# Residue replacements in an antibody Fv against a polyketide cyclase/dehydrase

The target was a polyketide cyclase/dehydrase: MEQATSQIPASPDAIRHALLDALSLPEWNEAFLSIDGPARPTVGTPYALRVRPGFTGTLVYTVIEPDRVEMEWDVPGFHETGSWTLGPTGRVTHAFAQTGPLATVLRPAYRGIAAVRLDRLANRLAQLTRAA

The starting Fv, numbered sequentially along each chain, was: VH: EVQLVQSGAEVKKPGASVKVSCKASGYTFTSLLIHWVRQAPGQGLEWIGGINTENGDTKYRRKFQGRVTMTADTSTSTVYMELSSLRSEDTAVYYCTRFLADGFLEIKMYWGQGTLVTVSS VL: DVQVTQSPSSLSASVGDRVTITCRSSQSVSPSNPLVQISWYLHKPGKAPQLLIYGATRRASGVPDRFSGSGSGTDFTLTISSLQPEDFATYYCLQHSVPPWTFGQGTKVEIK

Folding the sequences together gives this model.
Amino acid sequence: MEQATSQIPASPDAIRHALLDALSLPEWNEAFLSIDGPARPTVGTPYALRVRPGFTGTLVYTVIEPDRVEMEWDVPGFHETGSWTLGPTGRVTHAFAQTGPLATVLRPAYRGIAAVRLDRLANRLAQLTRAA
Amino acid sequence: EVQLVQSGAEVKKPGASVKVSCKASGYTFTSLLIHWVRQAPGQGLEWIGGINTENGDTKYRRKFQGRVTMTADTSTSTVYMELSSLRSEDTAVYYCTRFLADGFLEIKMYWGQGTLVTVSS
Amino acid sequence: DVQVTQSPSSLSASVGDRVTITCRSSQSVSPSNPLVQISWYLHKPGKAPQLLIYGATRRASGVPDRFSGSGSGTDFTLTISSLQPEDFATYYCLQHSVPPWTFGQGTKVEIK
């Protein structure tokens, strides 16, 4: 299991909104090529996911709460469960675990990815603020 | 962006030690696997070892066992490689590097800019 | 430890030539796993190594399609279908399945 915590300079509402913007996840998650499905996520609704370099898979939100978002995604041989916990001042903890034979091979290259994902989320939020 | 920034060039005499730093800029330095690779003049790339910064675990190529020590200072997001009992054949450019599966199967190595270590009488 | 050996150590070629470089590992690096942890790198003096091929056969983003990789088990090949002026460099194969990571000794591609 991988985990990291970061202070993101954005409101908890803005952070949560970015996590729930499923169709824009590829803008800051480098593994995702595209995602298709409803604009507003609900728990259990499958999204069609394409993962680099061209795998087809599925992403599902499993928890949607004011201070916590959980999602999971998979491609053949690989499954990830992940959580994002939101503190009141923009402190965010991201944790994930991966299973399957492809996850075993990739595990050394996934060390430290939770922190990288937090940095990319912060950069995404900074972009959104400037574009507004 | 993921960047690794190394300390500057060093000139050392035989028998001395050198300590090269590698700073991971722009993010929290908690659970990384950092590798060190060198290239001597006219030679190929050679892996020296690696360190897991979360727990300090190291693995060294057998050739360097007993002469190399890798450490991490998480408060400064910096990894160090110290090579002792230097000889002229240790003259090389030393790189720190890491893997990242941020593109899933497009696993990329990110490299520091390199640190020239010259060992001469 | 898994050792990798490249051949040739150097070659001379002209622009437009087809170039083939081989890498042999001392142990199989792709048993029943779909991900083969063999990579090919281009290296020029004064620059960090540049990734060309990962997973033995897959071209990295931005790498021209004249570069291709093939092989499995213990035998791997990098092919440059039509050599260009910017391709004169030293090429390395790397196995990175488990530490210690091992590089081939390099293949220097020189202008004829």

All structures and binding outcomes described here were computed, and none was measured experimentally.

## The heavy CDR-H3 loop and the neighbouring light loops

Trial 1 combined heavy F99→L + F104→W. F99 only grazed target A109, whereas F104 sat in a largely hydrophobic pocket formed by target A31, V51, F55, W73, V75, F78, L102, L106 and Y110. The variant scored far below the starting design, which remained the incumbent. It could not be placed reliably on the target. Tryptophan may have been too large for the pocket, although the two effects were not separated.

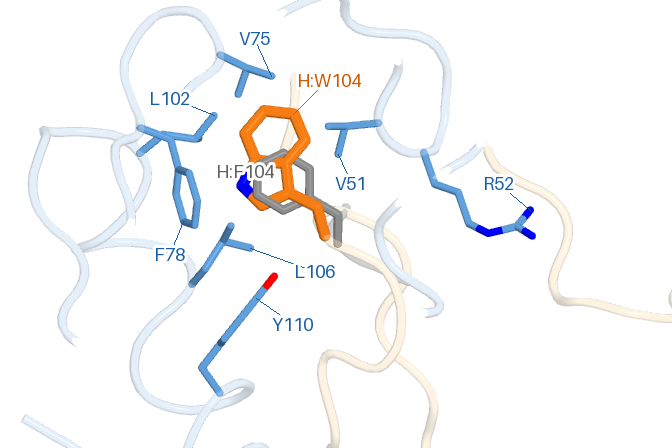
Heavy F104→W is shown near target V51, F78, L106 and Y110, with the old side chain gray, the new one orange and target residues blue. Dashes in these pictures mark polar contacts in a single prediction; a bond that most other predictions lack is treated as absent in the text.

Trial 2 introduced heavy F99→Y + L100→R. F99 lay at the edge of target A109, and L100 rested against target I113. The modelled interface deteriorated sharply, leaving no dependable pose. Arginine plausibly suited neither the nonpolar contact nor nearby target R120, but the tyrosine could also have contributed.

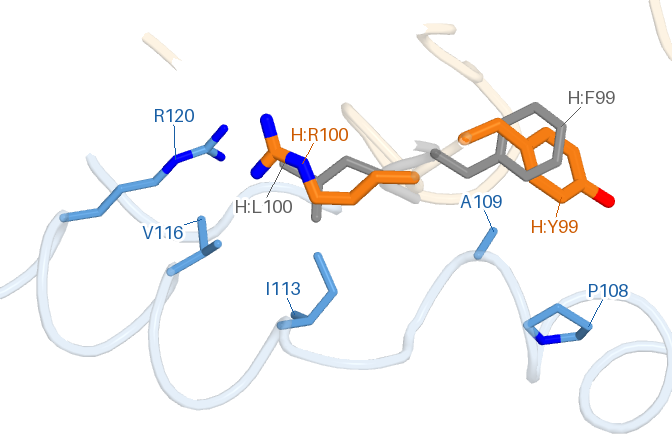
Heavy F99→Y + L100→R is shown beside target A109, I113, V116 and R120.

Trial 3 made the replacement light L35→G in CDR-L1, where leucine contacted V105 and L106 on a target helix. A large predicted loss followed. No bound arrangement was well defined, perhaps because glycine removed a hydrophobic contact and loosened the loop.

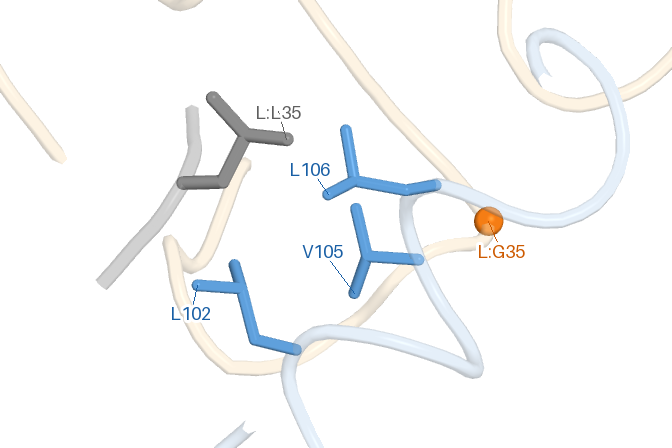
Light L35→G is overlaid on the earlier pose beside target L102, V105 and L106.

Trial 4 paired heavy F99→I + A101→L. F99 brushed target A109, while A101 formed a backbone-to-backbone hydrogen bond with that residue and nestled against it and target Y110. The pair was predicted to destabilize the complex greatly. New contacts were uncertain, but backbones this close probably left little room for leucine.

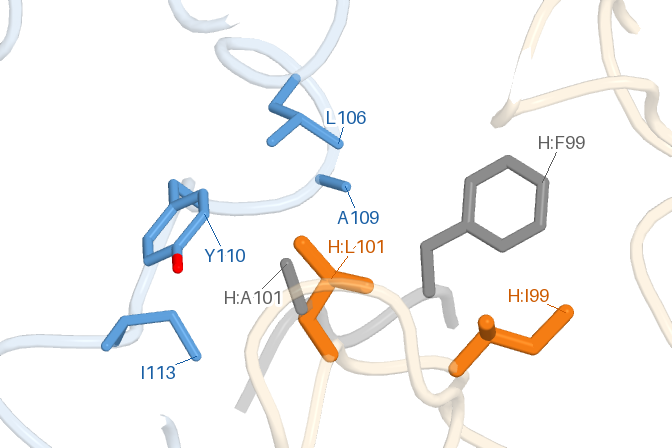
Heavy F99→I + A101→L is shown with target L106, A109, Y110 and I113.

Trial 5 tested heavy L100→I at the contact with target I113. It scored below the incumbent and gave no reliable pose. Since the isomers share size and hydrophobicity, branching closer to the backbone was a likely difficulty.

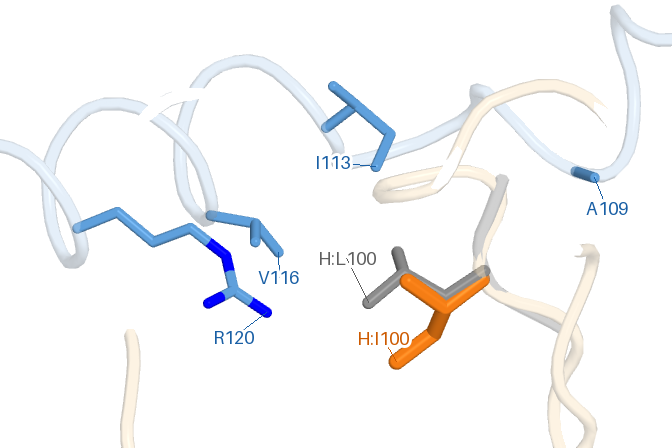
Heavy L100→I is shown near target A109, I113, V116 and R120.

In trial 6, heavy L105→Q changed a leucine lying against target P53, F55, L102 and L106. The replacement was predicted to impair binding severely. Glutamine's position remained unresolved, but its amide would presumably have found few hydrogen-bond partners on this nonpolar patch.

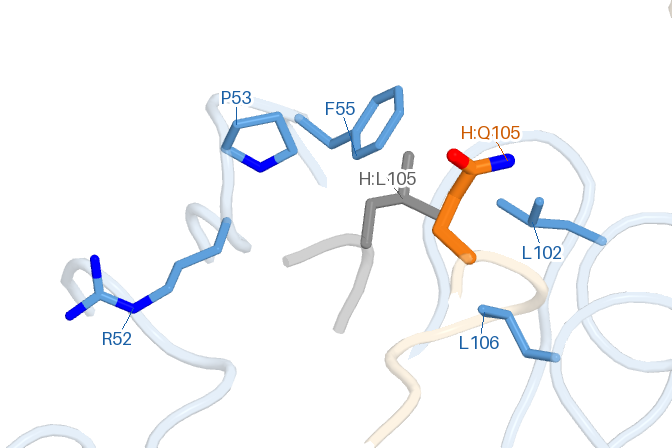
Heavy L105→Q is overlaid on the earlier pose among target P53, F55, L102 and L106.

Trial 7 combined light L35→G + S97→Y. L35 touched target V105 and L106, while S97 in CDR-L3 had no consistent target partner. The modelled interface deteriorated greatly, and no clear pose emerged. Light L35→G alone had done the same, so the tyrosine offered no evident rescue.

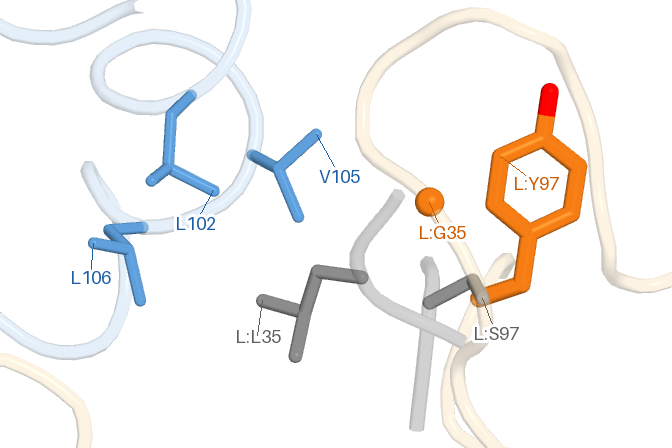
Light L35→G + S97→Y is overlaid on the earlier pose with target L102, V105 and L106.

## Charged positions and the surroundings of target R111

Trial 8 introduced heavy K108→E + light P31→E, at positions without persistent target contacts. The variant scored far below the incumbent. Its pose was uncertain, and the original contacts did not explain the result; altered charge or loop shape may have mattered.

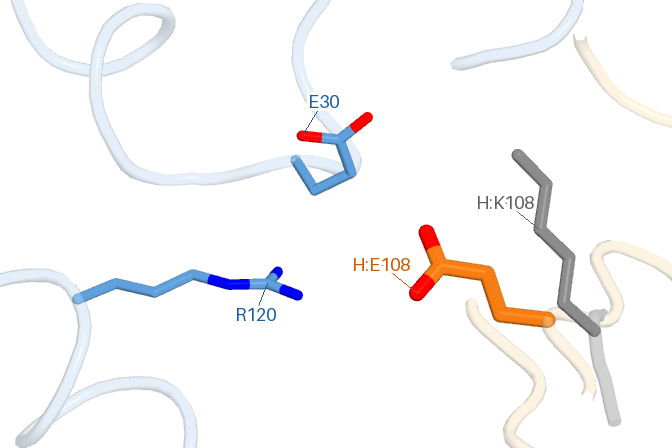
Heavy K108→E is overlaid on the earlier pose with target E30 and R120.

Trial 9 tested heavy R98→D, replacing an arginine that hydrogen-bonded to the backbone of target R111. The predicted loss was large, and no trustworthy pose remained. Aspartate, short and lacking a side-chain donor, probably could not preserve that bond.

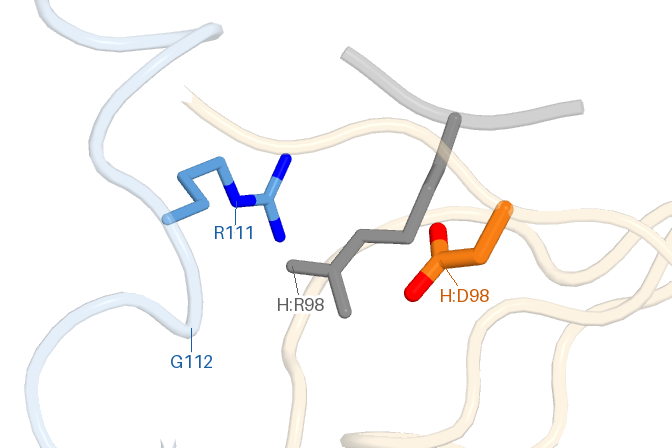
Heavy R98→D is shown beside target R111 and G112.

In trial 10, heavy E106→F replaced a glutamate resting against target R52. This was predicted to impair binding. The ring's contacts could not be established, but losing a negative charge beside arginine was a plausible cost.

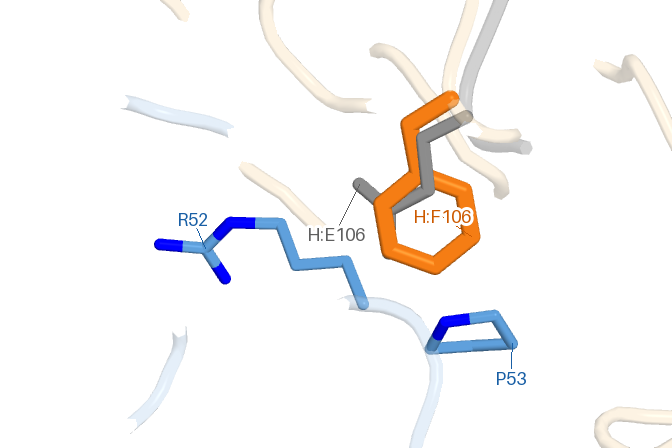
Heavy E106→F is shown with target R52 and P53.

Trial 11 joined heavy L33→M + A101→I. L33 in CDR-H1 skimmed target R111, while A101 hydrogen-bonded to the backbone of target A109 and fitted against target A109 and Y110. The pair was predicted to destabilize the complex severely and had no dependable pose. As in trial 4, crowding at heavy position 101 was plausible, though neither trial isolated it.

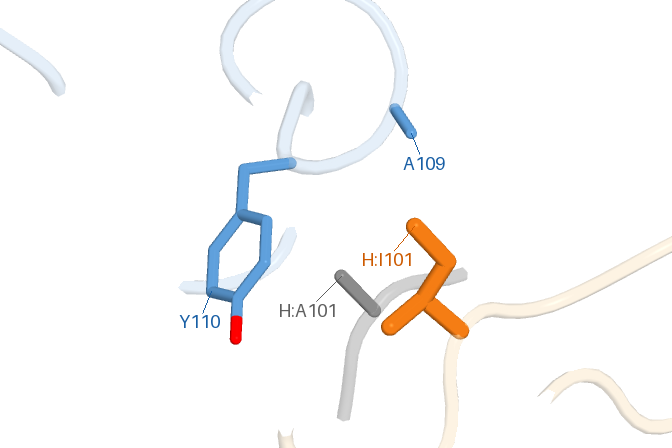
Heavy A101→I is shown beside target A109 and Y110.

Trial 12 tested heavy N52→D in CDR-H2, where asparagine made only glancing contact with target R111. The modelled interface improved, and this variant became the incumbent. D52 formed a salt bridge with target R111. Aspartate is nearly the same shape as asparagine, so it probably added electrostatic attraction without demanding more room.

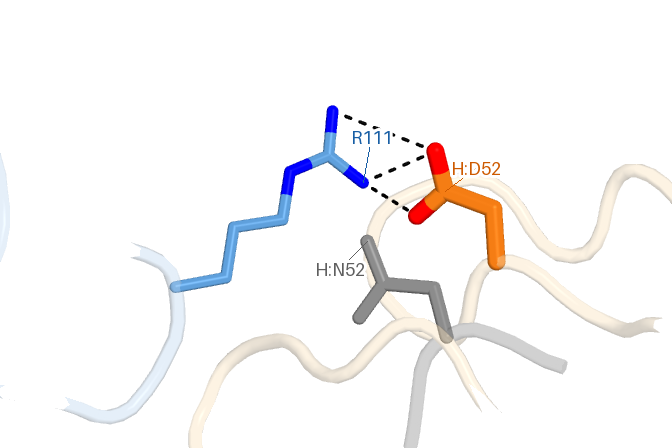
Heavy N52→D is shown with target R111.

## The heavy and light flanks of the interface

Trial 13 combined heavy L32→I + L100→V. L32 lightly touched target R111 and G112, and L100 lay against target I113. The variant scored below the new incumbent. I32 still grazed target R111, and V100 reached target I113 and V116. Heavy S31 gained a backbone hydrogen bond with target G112 and heavy F99 met target P108, while heavy I107 lost target A109. These mixed changes gave no clear explanation, although valine shared the early branching suspected in trial 5.

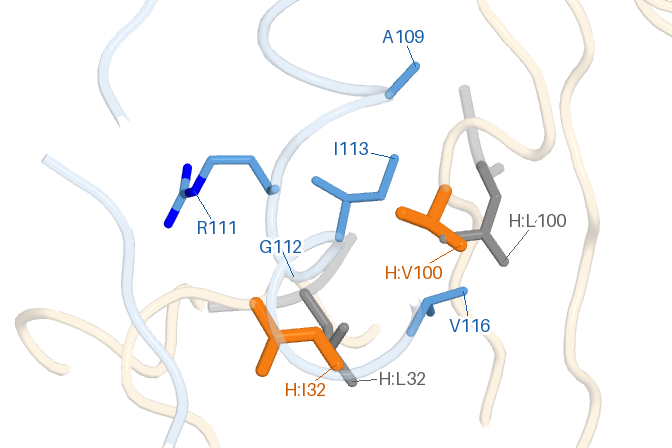
Heavy L32→I + L100→V is shown near target R111, G112, I113 and V116.

Trial 14 applied light L35→G to the incumbent carrying heavy D52, in which the leucine only brushed target V105. The result was a large predicted loss. Glycine kept a similarly faint contact, so the contacts did not account for it. Greater loop flexibility remained a possible cause.

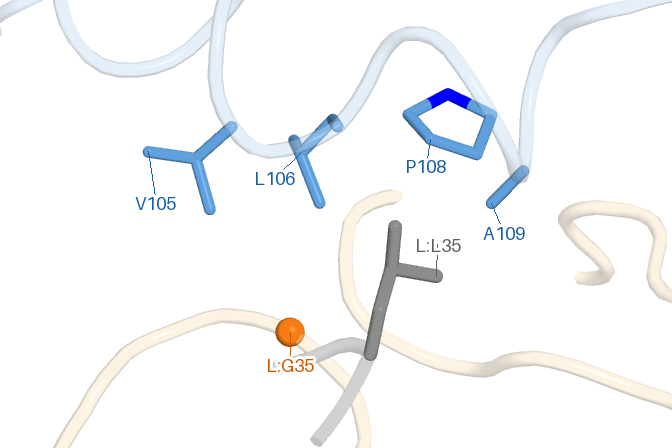
Light L35→G is shown beside target V105, L106, P108 and A109.

Trial 15 paired heavy T30→N + light L35→R, whose original residues made marginal contact with target Q3 and V105, respectively. The pair was predicted to impair binding greatly and could not be positioned reliably. Together with the glycine variants, this suggested a preference for leucine beside the nonpolar helix surface, though heavy N30 may have shared responsibility.

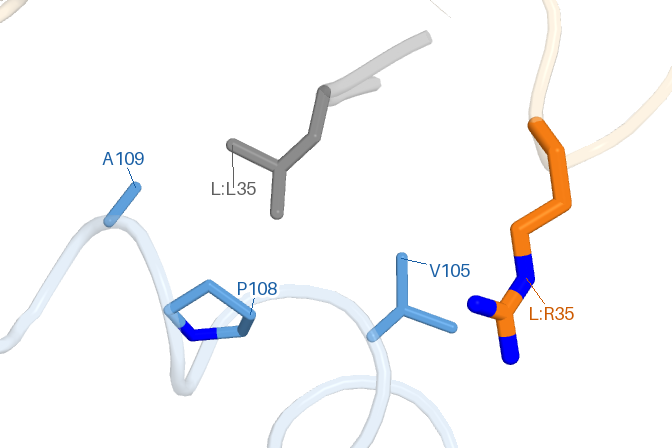
Light L35→R is overlaid on the earlier pose near target V105, P108 and A109.

Trial 16 introduced light S32→E + R58→I. S32 in CDR-L1 had no lasting target contact, and R58 in CDR-L2 just reached target P53. The variant scored above the incumbent, and both replacements were carried forward. E32 also lacked a consistent partner, while I58 grazed target L102 and V105. Elsewhere, heavy S31 and D102 gained backbone hydrogen bonds with target G112 and R120, respectively, and heavy F104 gained contact with target R52. Isoleucine may have suited the nonpolar helix, or the more negative charge may have suited this arginine-rich site, but neither replacement was tested alone.

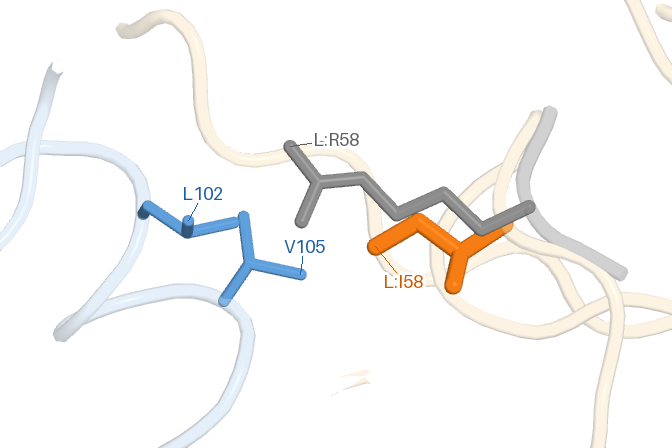
Light R58→I is shown near target L102 and V105, with the old binder overlaid on the new pose.

Trial 17 combined heavy E106→L + light E32→S. E106 lay against target R52 and P53, while E32 had no regular partner. The modelled interface deteriorated sharply. The pose shifted, and neither new residue held a target contact. Heavy D102 gained contacts with target A31 and I113 and a salt bridge with target R117, but lost its backbone hydrogen bond to target R120. Heavy S31 lost its bond to target G112, and heavy F104 lost target A31. Read with trial 10, this suggested that heavy E106 helped position the loop, although the light reversion could also have mattered.

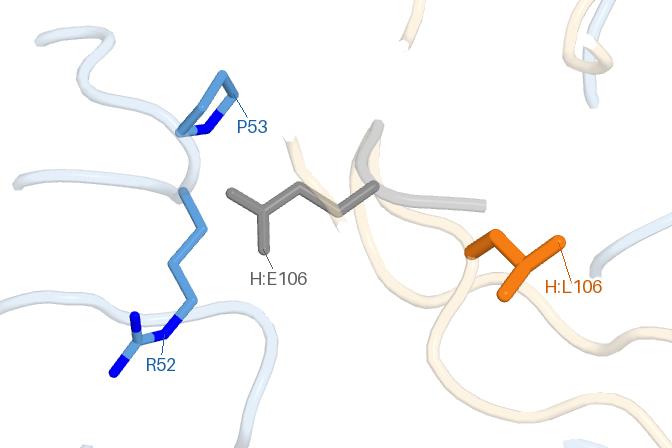
Heavy E106→L is shown with target R52 and P53.

## The interface as a whole

The best design carried heavy N52→D + light S32→E + light R58→I. It scored far above the start, and its interface was predicted with moderate confidence.

Its sequence was: VH: EVQLVQSGAEVKKPGASVKVSCKASGYTFTSLLIHWVRQAPGQGLEWIGGIDTENGDTKYRRKFQGRVTMTADTSTSTVYMELSSLRSEDTAVYYCTRFLADGFLEIKMYWGQGTLVTVSS VL: DVQVTQSPSSLSASVGDRVTITCRSSQSVSPENPLVQISWYLHKPGKAPQLLIYGATIRASGVPDRFSGSGSGTDFTLTISSLQPEDFATYYCLQHSVPPWTFGQGTKVEIK

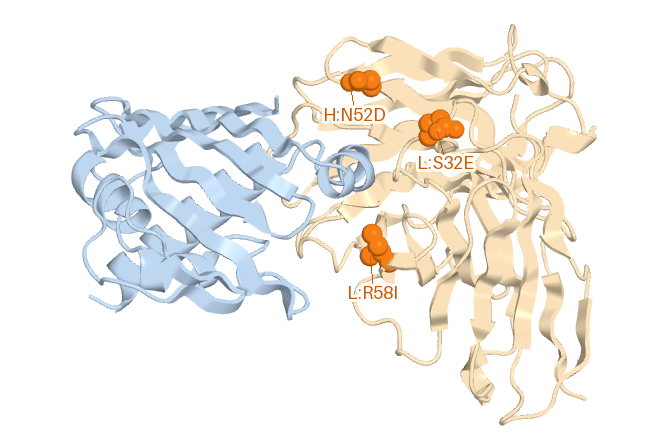
The whole final complex is shown with the target pale blue, the binder pale orange and side chains differing from the start as orange spheres.

The predictions favored a hydrophobic CDR-H3 centre, with heavy F104 in the target pocket, heavy L105 on the adjoining nonpolar patch, leucine at heavy 100 against target I113, and a small alanine at heavy 101 against target A109. Light L35 supplied a nonpolar flank near target V105.

Around that centre, they favored complementary charges. Heavy D52 and E54 formed salt bridges with target R111, whose backbone accepted a hydrogen bond from heavy R98. Heavy D102 paired with target R120, and heavy E106 lay beside target R52. Light E32 and I58 were supported as a pair.

Single replacements argued against glycine at light 35, aspartate at heavy 98, isoleucine at heavy 100, glutamine at heavy 105 and phenylalanine at heavy 106. Paired replacements suggested, less certainly, avoiding extra bulk at heavy 101 and 104. Overall, the predictions favored preserving the shapes of the central nonpolar side chains while placing acidic ones within reach of the target's arginines.